Biochemist: The target is a FeoA-like domain-containing ferrous iron transporter protein from Helicobacter, or one domain of it: MSLLECQKNKRYTILDITTPDLDLKERLMSFGIATGVEFELLQHSLRKATFSIAIERAQVALRSSEAKHILVRPL

The starting design is a 92-residue minibinder: NVSKKKKEFTKEDIEEMMEELRELIEKIKRHVSESLADYFEEMFEELEKEYEEFEKNSEEDDEDEEDDEEILEDFIEFLEHFRRQMKKLLKR

The predicted pose of the binder on its target:
């Protein structure tokens, strides 16, 4: 499943980031998004164009176009 | 009419938060990174579009005013998380 299907206030582990775009991967890594990282879904915007997640008590906003490439599993 | 007044108060809070986010993005551009600020500007523009579309639809359907209030409160929560992200970057 991807981050797009996550439920509010549930925790997940990142399995893989499935994009060939190296610039995107570097930006995600700078936010702390990498394989094996645990996070909680906090909220999404009105039409789910953006998502906010919690990683190590930091909030990270992501666009849906980015979130669709982030594969996860529930904890 | 209490529900209607609370809905308009919530909209004022959203608009105020969005102005604050614009200011924070400008600070990130100045003090952190133009590249990161450009990234956040793109996200902010999408949020503005979402809010404008929400307001247009809610004006057409008066019977769902209480549901709209909950949706707007959830949106404020999202904006608060976005604000926290930017404030943390500026603190660093």
């Amino acid at each position: 499943m991807s981050l797009l299907e996550c439920q509010k206030n549930k925790r997940y582990t990142i399995l893989d980031i499935t994009t060939p775009d190296l610039d995107l991967k570097e930006r995600l890594m700078s936010f702390g998004i990498a394989t094996g990282v645990e996070f909680e879904l906090l909220q999404h915007s009105l039409r789910k164009a953006t998502f906010s997640i919690a990683i190590e008590r930091a909030q990270v906003a992501l666009r849906s176009s980015e979130a669709k490439h982030i594969l996860v599993r529930p904890l | 009419n209490v529900s209607k007044k609370k809905k308009e108060f919530t909209k004022e809070d959203i608009e105020e938060m969005m102005e604050e986010l614009r200011e924070l993005i400008e600070k990130i551009k100045r003090h952190v990174s133009e590249s990161l600020a450009d990234y956040f500007e793109e996200m902010f523009e999408e949020l503005e579009k979402e809010y404008e579309e929400f307001e247009k639809n809610s004006e057409e359907d008066d019977e769902d005013e209480e549901d709209d209030e909950e949706i707007l409160e959830d949106f404020i929560e999202f904006l608060e998380h976005f604000r926290r992200q930017m404030k943390k970057l500026l603190k660093r």

Where do they meet?

Structural biologist: All structures and binding outcomes here are computed, not measured. Binder helices 2 and 3 lie across the target's strands around Q43, S52 and A61. On one side is a target loop carrying L46 and R47, and on the other a target helix carrying R27 and F31.

Biochemist: Do the binder mutations Y39E, Y51L and Q85L favor or disfavor complex formation?

Structural biologist: They are predicted to disfavor it strongly. On helix 2, Y39 rests against target R27, F31 and R63 and hydrogen-bonds to target E66, while Y51 meets target L46. On helix 3, Q85 hydrogen-bonds to the target's A61 backbone, which leucine's side chain cannot do. The mutant has no reliable pose, so its contacts are unknown.

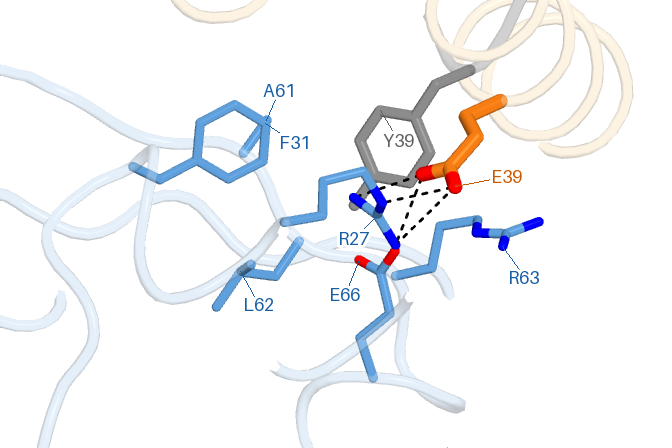
Y39E beside target R27, F31, R63 and E66, with the old side chain gray, the new one orange and target residues blue. The close-ups each come from a single predicted structure, whose polar contacts are dashed; only those that persist from model to model count as bonds in the text.

Biochemist: Is Y39W with D74S and H81V an upgrade or a downgrade?

Structural biologist: A predicted downgrade. W39 keeps the hydrogen bond to target E66 but leaves target R63. On helix 3, S74 gains a hydrogen bond to target Q43, while the smaller V81 loses target L42 and S52, retaining Q59. Binder E77 also loses its salt bridge to target K8.

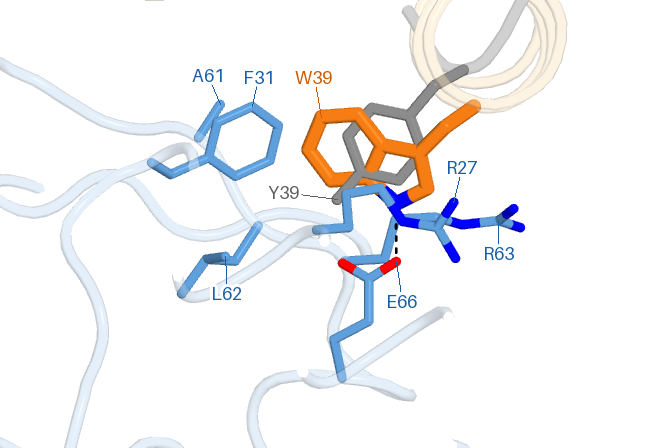
Y39W near target R27, F31, R63 and E66.

Biochemist: Can I order E77M, F78Q and H81L without worrying about losing binding?

Structural biologist: No, predicted binding drops sharply, and the binder's placement becomes uncertain. On helix 3, M77 cannot pair with the charge of target K8. F78 spreads over target Q43 to S45 and T50 to S52, where a flexible, polar glutamine probably replaces the ring poorly.

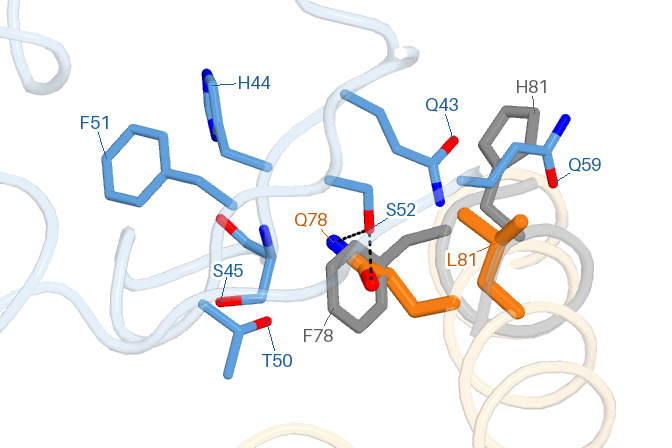
F78Q and H81L with target Q43, S52 and Q59.

Biochemist: Do I71W, E77Y and Q85L make a better or a worse binder?

Structural biologist: A far worse one in the predictions, with no dependable pose. I71, on helix 3, only grazes target L46. Replacing E77 and Q85 gives up polar links to target K8, Q43 and A61, which extra hydrophobic bulk may not repay.

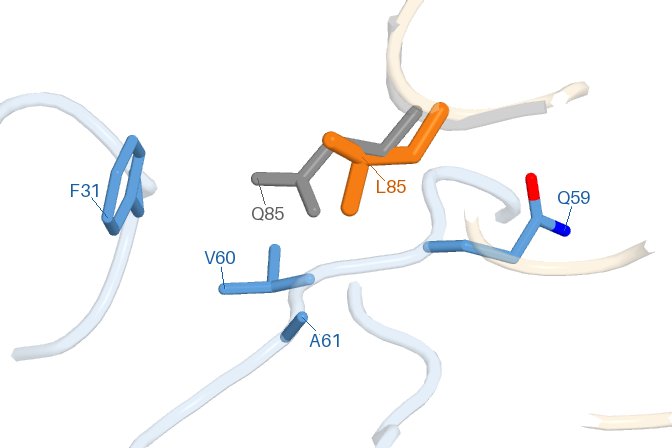
Q85L laid onto the earlier design's pose, near target Q59, V60 and A61.

Biochemist: Is the complex favored or disfavored by E46Q, E50N and F75D?

Structural biologist: Heavily disfavored, as modelled, and its geometry is unresolved. On helix 2, E46 only brushes target A49, but E50 hydrogen-bonds to target S45 and the R47 and A49 backbone. Asparagine may be too short for that. F75D, on helix 3, puts a charge where a ring covered target S45 and L46.

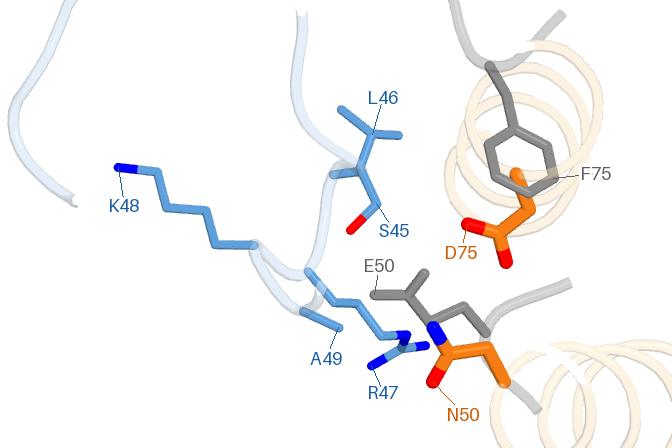
E50N and F75D beside target S45 through A49.

Biochemist: Would S3D, F78I and H81Y be a step up or down?

Structural biologist: A long step down in predicted binding. S3, on helix 1, has no lasting target contact, so suspicion falls on the two changes facing the target's strands. Without a trustworthy pose, I cannot separate them.

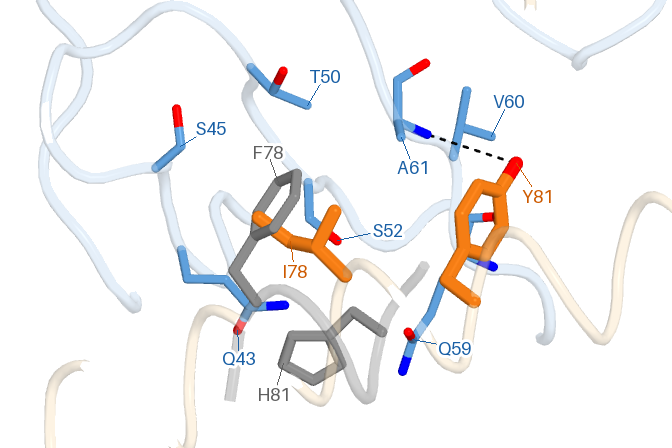
F78I and H81Y near target Q43, T50, S52 and Q59.

Biochemist: Could I order L36M, Y39E and F82V and keep binding?

Structural biologist: No, expect a steep fall, with no clear docking arrangement. L36 on helix 2 and Y39 both touch target F31, and F82 on helix 3 covers target A61. Removing both binder rings plausibly leaves those nonpolar surfaces poorly covered.

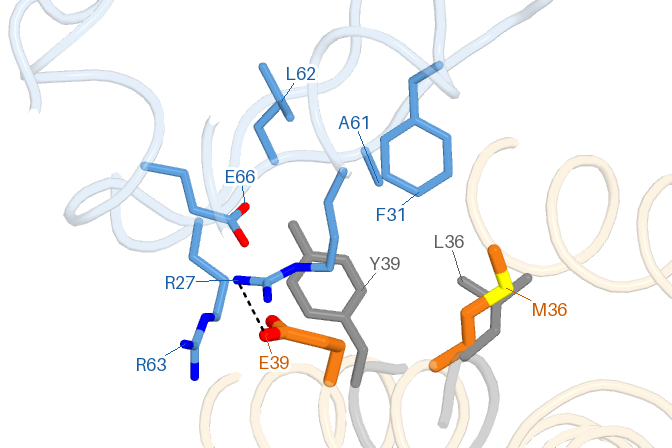
Y39E and L36M with target R27, F31 and E66.

Biochemist: Is the binder better or worse with L36Y, F75Y and R84H?

Structural biologist: Worse, by prediction. Originally L36 meets target F31, F75 meets target S45 and L46, and R84 on helix 3 lies against target Q59. The tyrosines might crowd their sites, but the pose is too uncertain to tell.

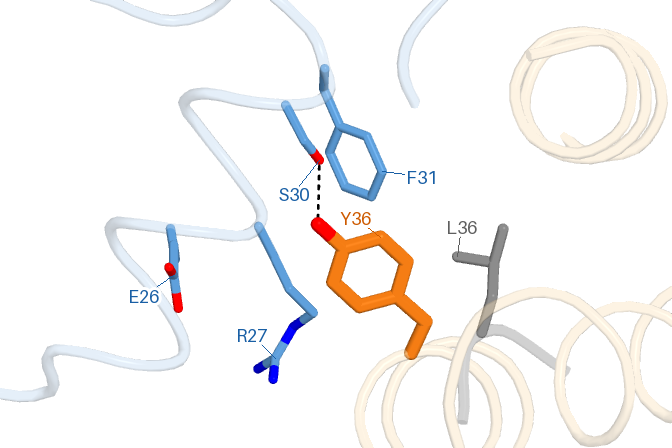
L36Y near target E26, R27, S30 and F31.

Biochemist: Do K27Q, H81Y and K88R favor or disfavor the complex?

Structural biologist: They favor it in the predictions, and this becomes the best design so far. Y81 keeps histidine's contacts with target L42, S52 and Q59 and adds Q43, suggesting that the larger ring covers the strands better. On helix 3, R88 trades lysine's hydrogen bond to the target's R57 backbone for packing against target A58. Binder Q27, on helix 1, stays outside the interface. H81Y's earlier loss may therefore reflect its companion F78I.

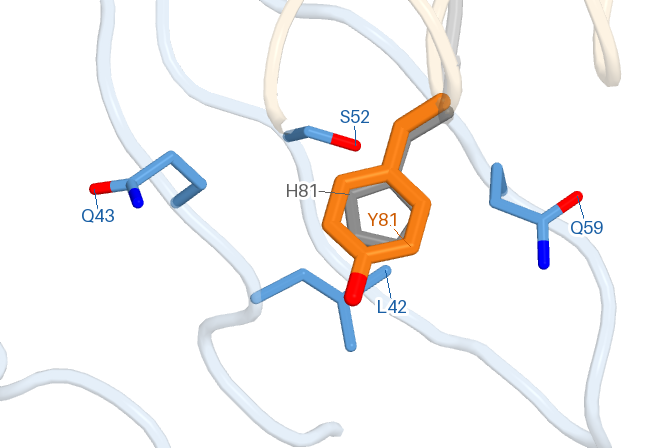
H81Y with target L42, Q43, S52 and Q59.

Biochemist: Carrying those forward, are M43T, F54L and I71K an upgrade or a downgrade?

Structural biologist: A large computed downgrade, without a settled pose. On helix 2, M43 reaches target A61, L62 and R63, and F54 rests on target L46. Short, branched threonine probably lacks methionine's reach, and leucine offers less surface than phenylalanine.

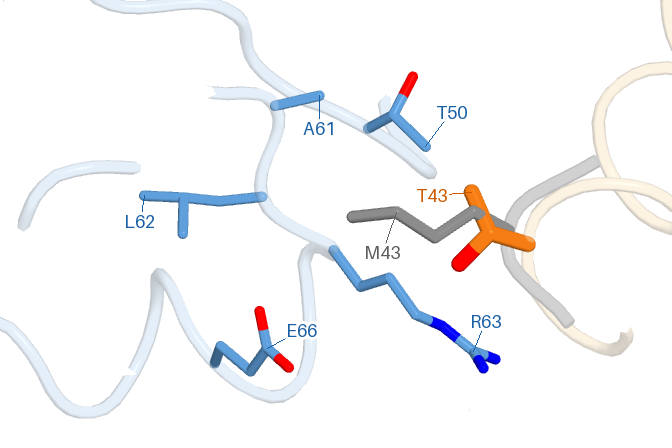
M43T near target A61, L62 and R63.

Biochemist: Can I order E12K, E42P and I71K without sacrificing binding?

Structural biologist: Yes, binding is predicted to improve, so all three join the best design so far. P42, on helix 2, gives up a salt bridge to target R63. K12 on helix 1 makes no stable contact, and K71 still only skims target L46. Binder M43 and E46 gain packing against target T50 and A49 respectively, while binder E50 loses it against target L46. Proline usually strains helices and might shift this one, but the contacts don't clearly explain the gain.

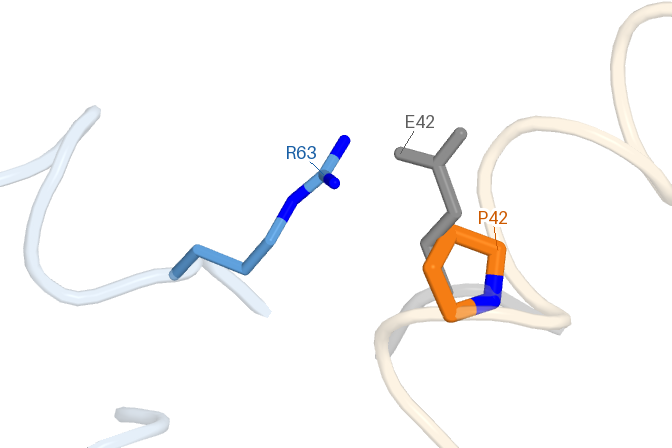
E42P beside target R63.

Biochemist: Would you judge the binder better or worse with F40W, E53D and F75L?

Structural biologist: Much worse, as predicted, and not reliably placed. On helix 2, F40 touches target F31 and E53 forms a salt bridge with target R47. Tryptophan may be too bulky, aspartate too short, and L75 too small to cover target L46.

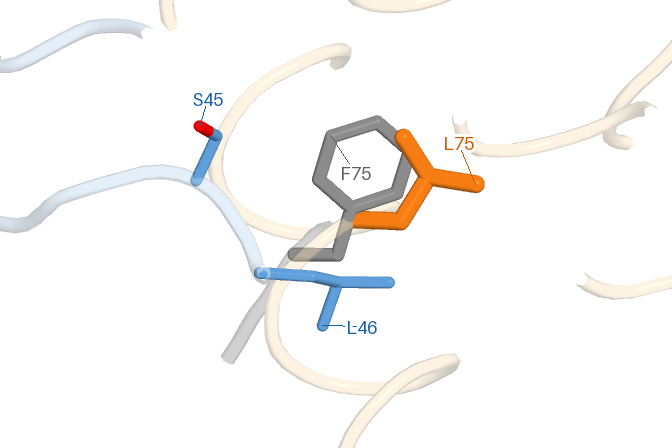
F75L beside target S45 and L46.

Biochemist: Is association favored or disfavored by Y39R, E53L and F75L?

Structural biologist: Strongly disfavored in the model, with no convincing pose. R39 would bring positive charge near target R27, L53 cannot form the salt bridge to target R47, and the F75 ring is gone again.

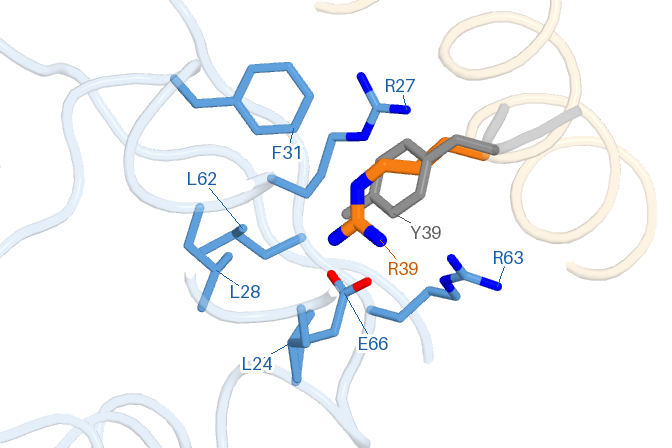
Y39R laid onto the earlier design's pose, near target R27, F31 and E66.

Biochemist: Upgrade or downgrade for M43F, F54Y and R84L?

Structural biologist: A severe predicted downgrade, leaving the new contacts undetermined. Flexible M43 fits against target T50 and A61 to R63, where a rigid ring may not. Y54 adds a hydroxyl near target L46, and L84 removes a polar group beside target Q59.

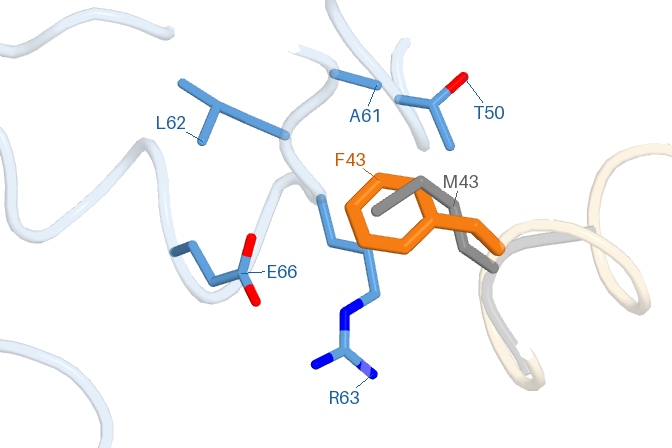
M43F with target T50, A61, L62 and R63.

Biochemist: Can I order D74R, Y81F and F82Y and count on retaining binding?

Structural biologist: No, computed binding falls a long way, and no pose is secure. D74 lies against target Q43, and arginine reverses its charge. The others remove a hydroxyl near target Q43 and S52 and add one by nonpolar target A61. Any could be responsible.

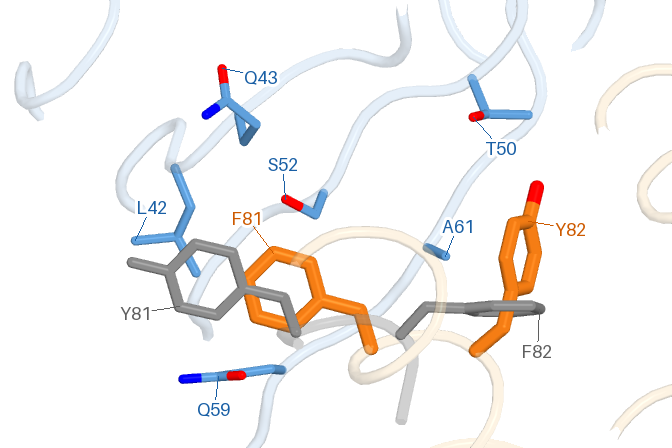
Y81F and F82Y near target Q43, S52, Q59 and A61.

Biochemist: Do N57Y, D74S and R84V give a better or a worse binder?

Structural biologist: A far worse one, by prediction. S74 keeps only a faint contact with target Q43, V84 still meets target Q59, and position 57 on helix 2 remains outside the interface. These small shifts don't explain so large a loss.

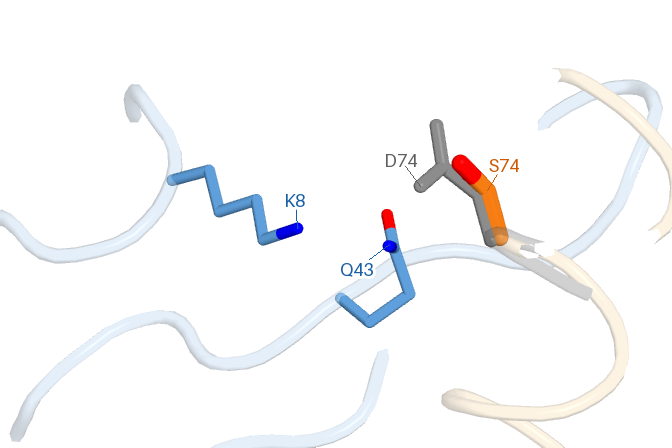
D74S beside target K8 and Q43.

Biochemist: Is complex formation favored or disfavored by E46D, E70Q and M86L?

Structural biologist: Favored in the predictions, making this the best design so far. D46 exchanges packing against target A49 for a salt bridge with target R63, the former partner of binder E42. Binder E50 also regains target L46. Positions 70 and 86, on helix 3, have no persistent target contact before or after, so D46 is the likeliest cause, though no mutant isolates it.

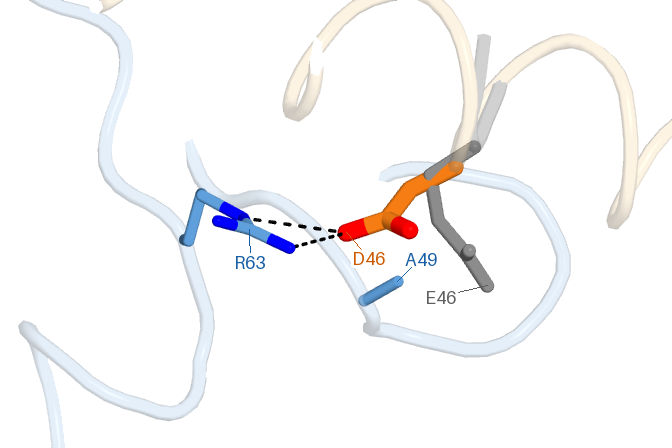
E46D with target A49 and R63.

Biochemist: On that background, are Y51L, E77K and F78I an upgrade or a downgrade?

Structural biologist: A modelled downgrade. L51 lets go of target L46. K77 loses the salt bridge to target K8, now a like charge, and the hydrogen bond to target Q43. I78 no longer reaches target S45 or T50. New contacts, including binder L47 against target T50, apparently don't compensate.

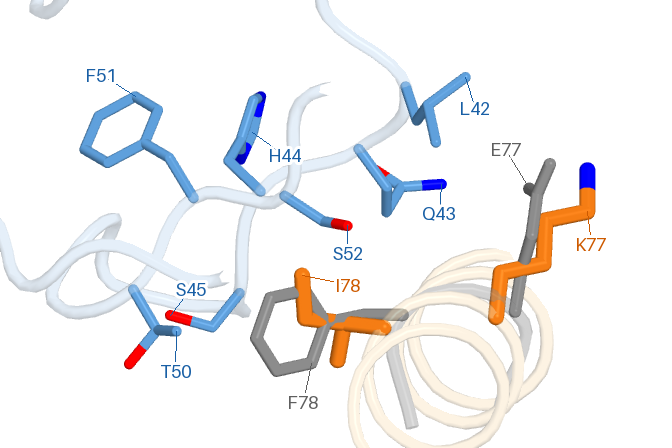
F78I and E77K near target Q43, S45, T50 and S52.

Biochemist: Which design is best overall?

Structural biologist: The one carrying E12K, K27Q, E42P, E46D, E70Q, I71K, H81Y, M86L and K88R. It has a confidently modelled interface and is predicted to bind far better than the start: NVSKKKKEFTKKDIEEMMEELRELIEQIKRHVSESLADYFEPMFEDLEKEYEEFEKNSEEDDEDEEDDEQKLEDFIEFLEYFRRQLKRLLKR

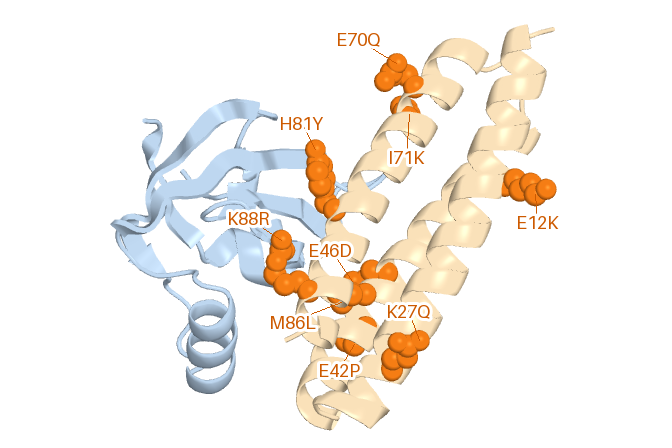
The final complex, with the target pale blue, the binder pale orange and side chains that differ from the start as orange spheres.

Biochemist: What does this target want from a binder?

Structural biologist: The predictions favor broad aromatic coverage edged with polar links, though grouped mutations make each position's role an inference. On helix 3, they favor F78 and Y81 over the target's strands, F82 on target A61 and F75 by target L46. On helix 2, they favor L36, Y39 and F40 around target F31, flexible M43 on the strands, and Y51 and F54 around target L46.

They also favor acidic binder residues D46, E53 and E77 opposite target R63, R47 and K8 respectively, with binder E50 and Q85 hydrogen-bonding to the target's backbone and binder R88 to target Q59.

They disfavor combinations that put charge at binder position 39, replace F75 or F78, swap M43 for a short or rigid side chain, or remove the acids at binder positions 53 and 77.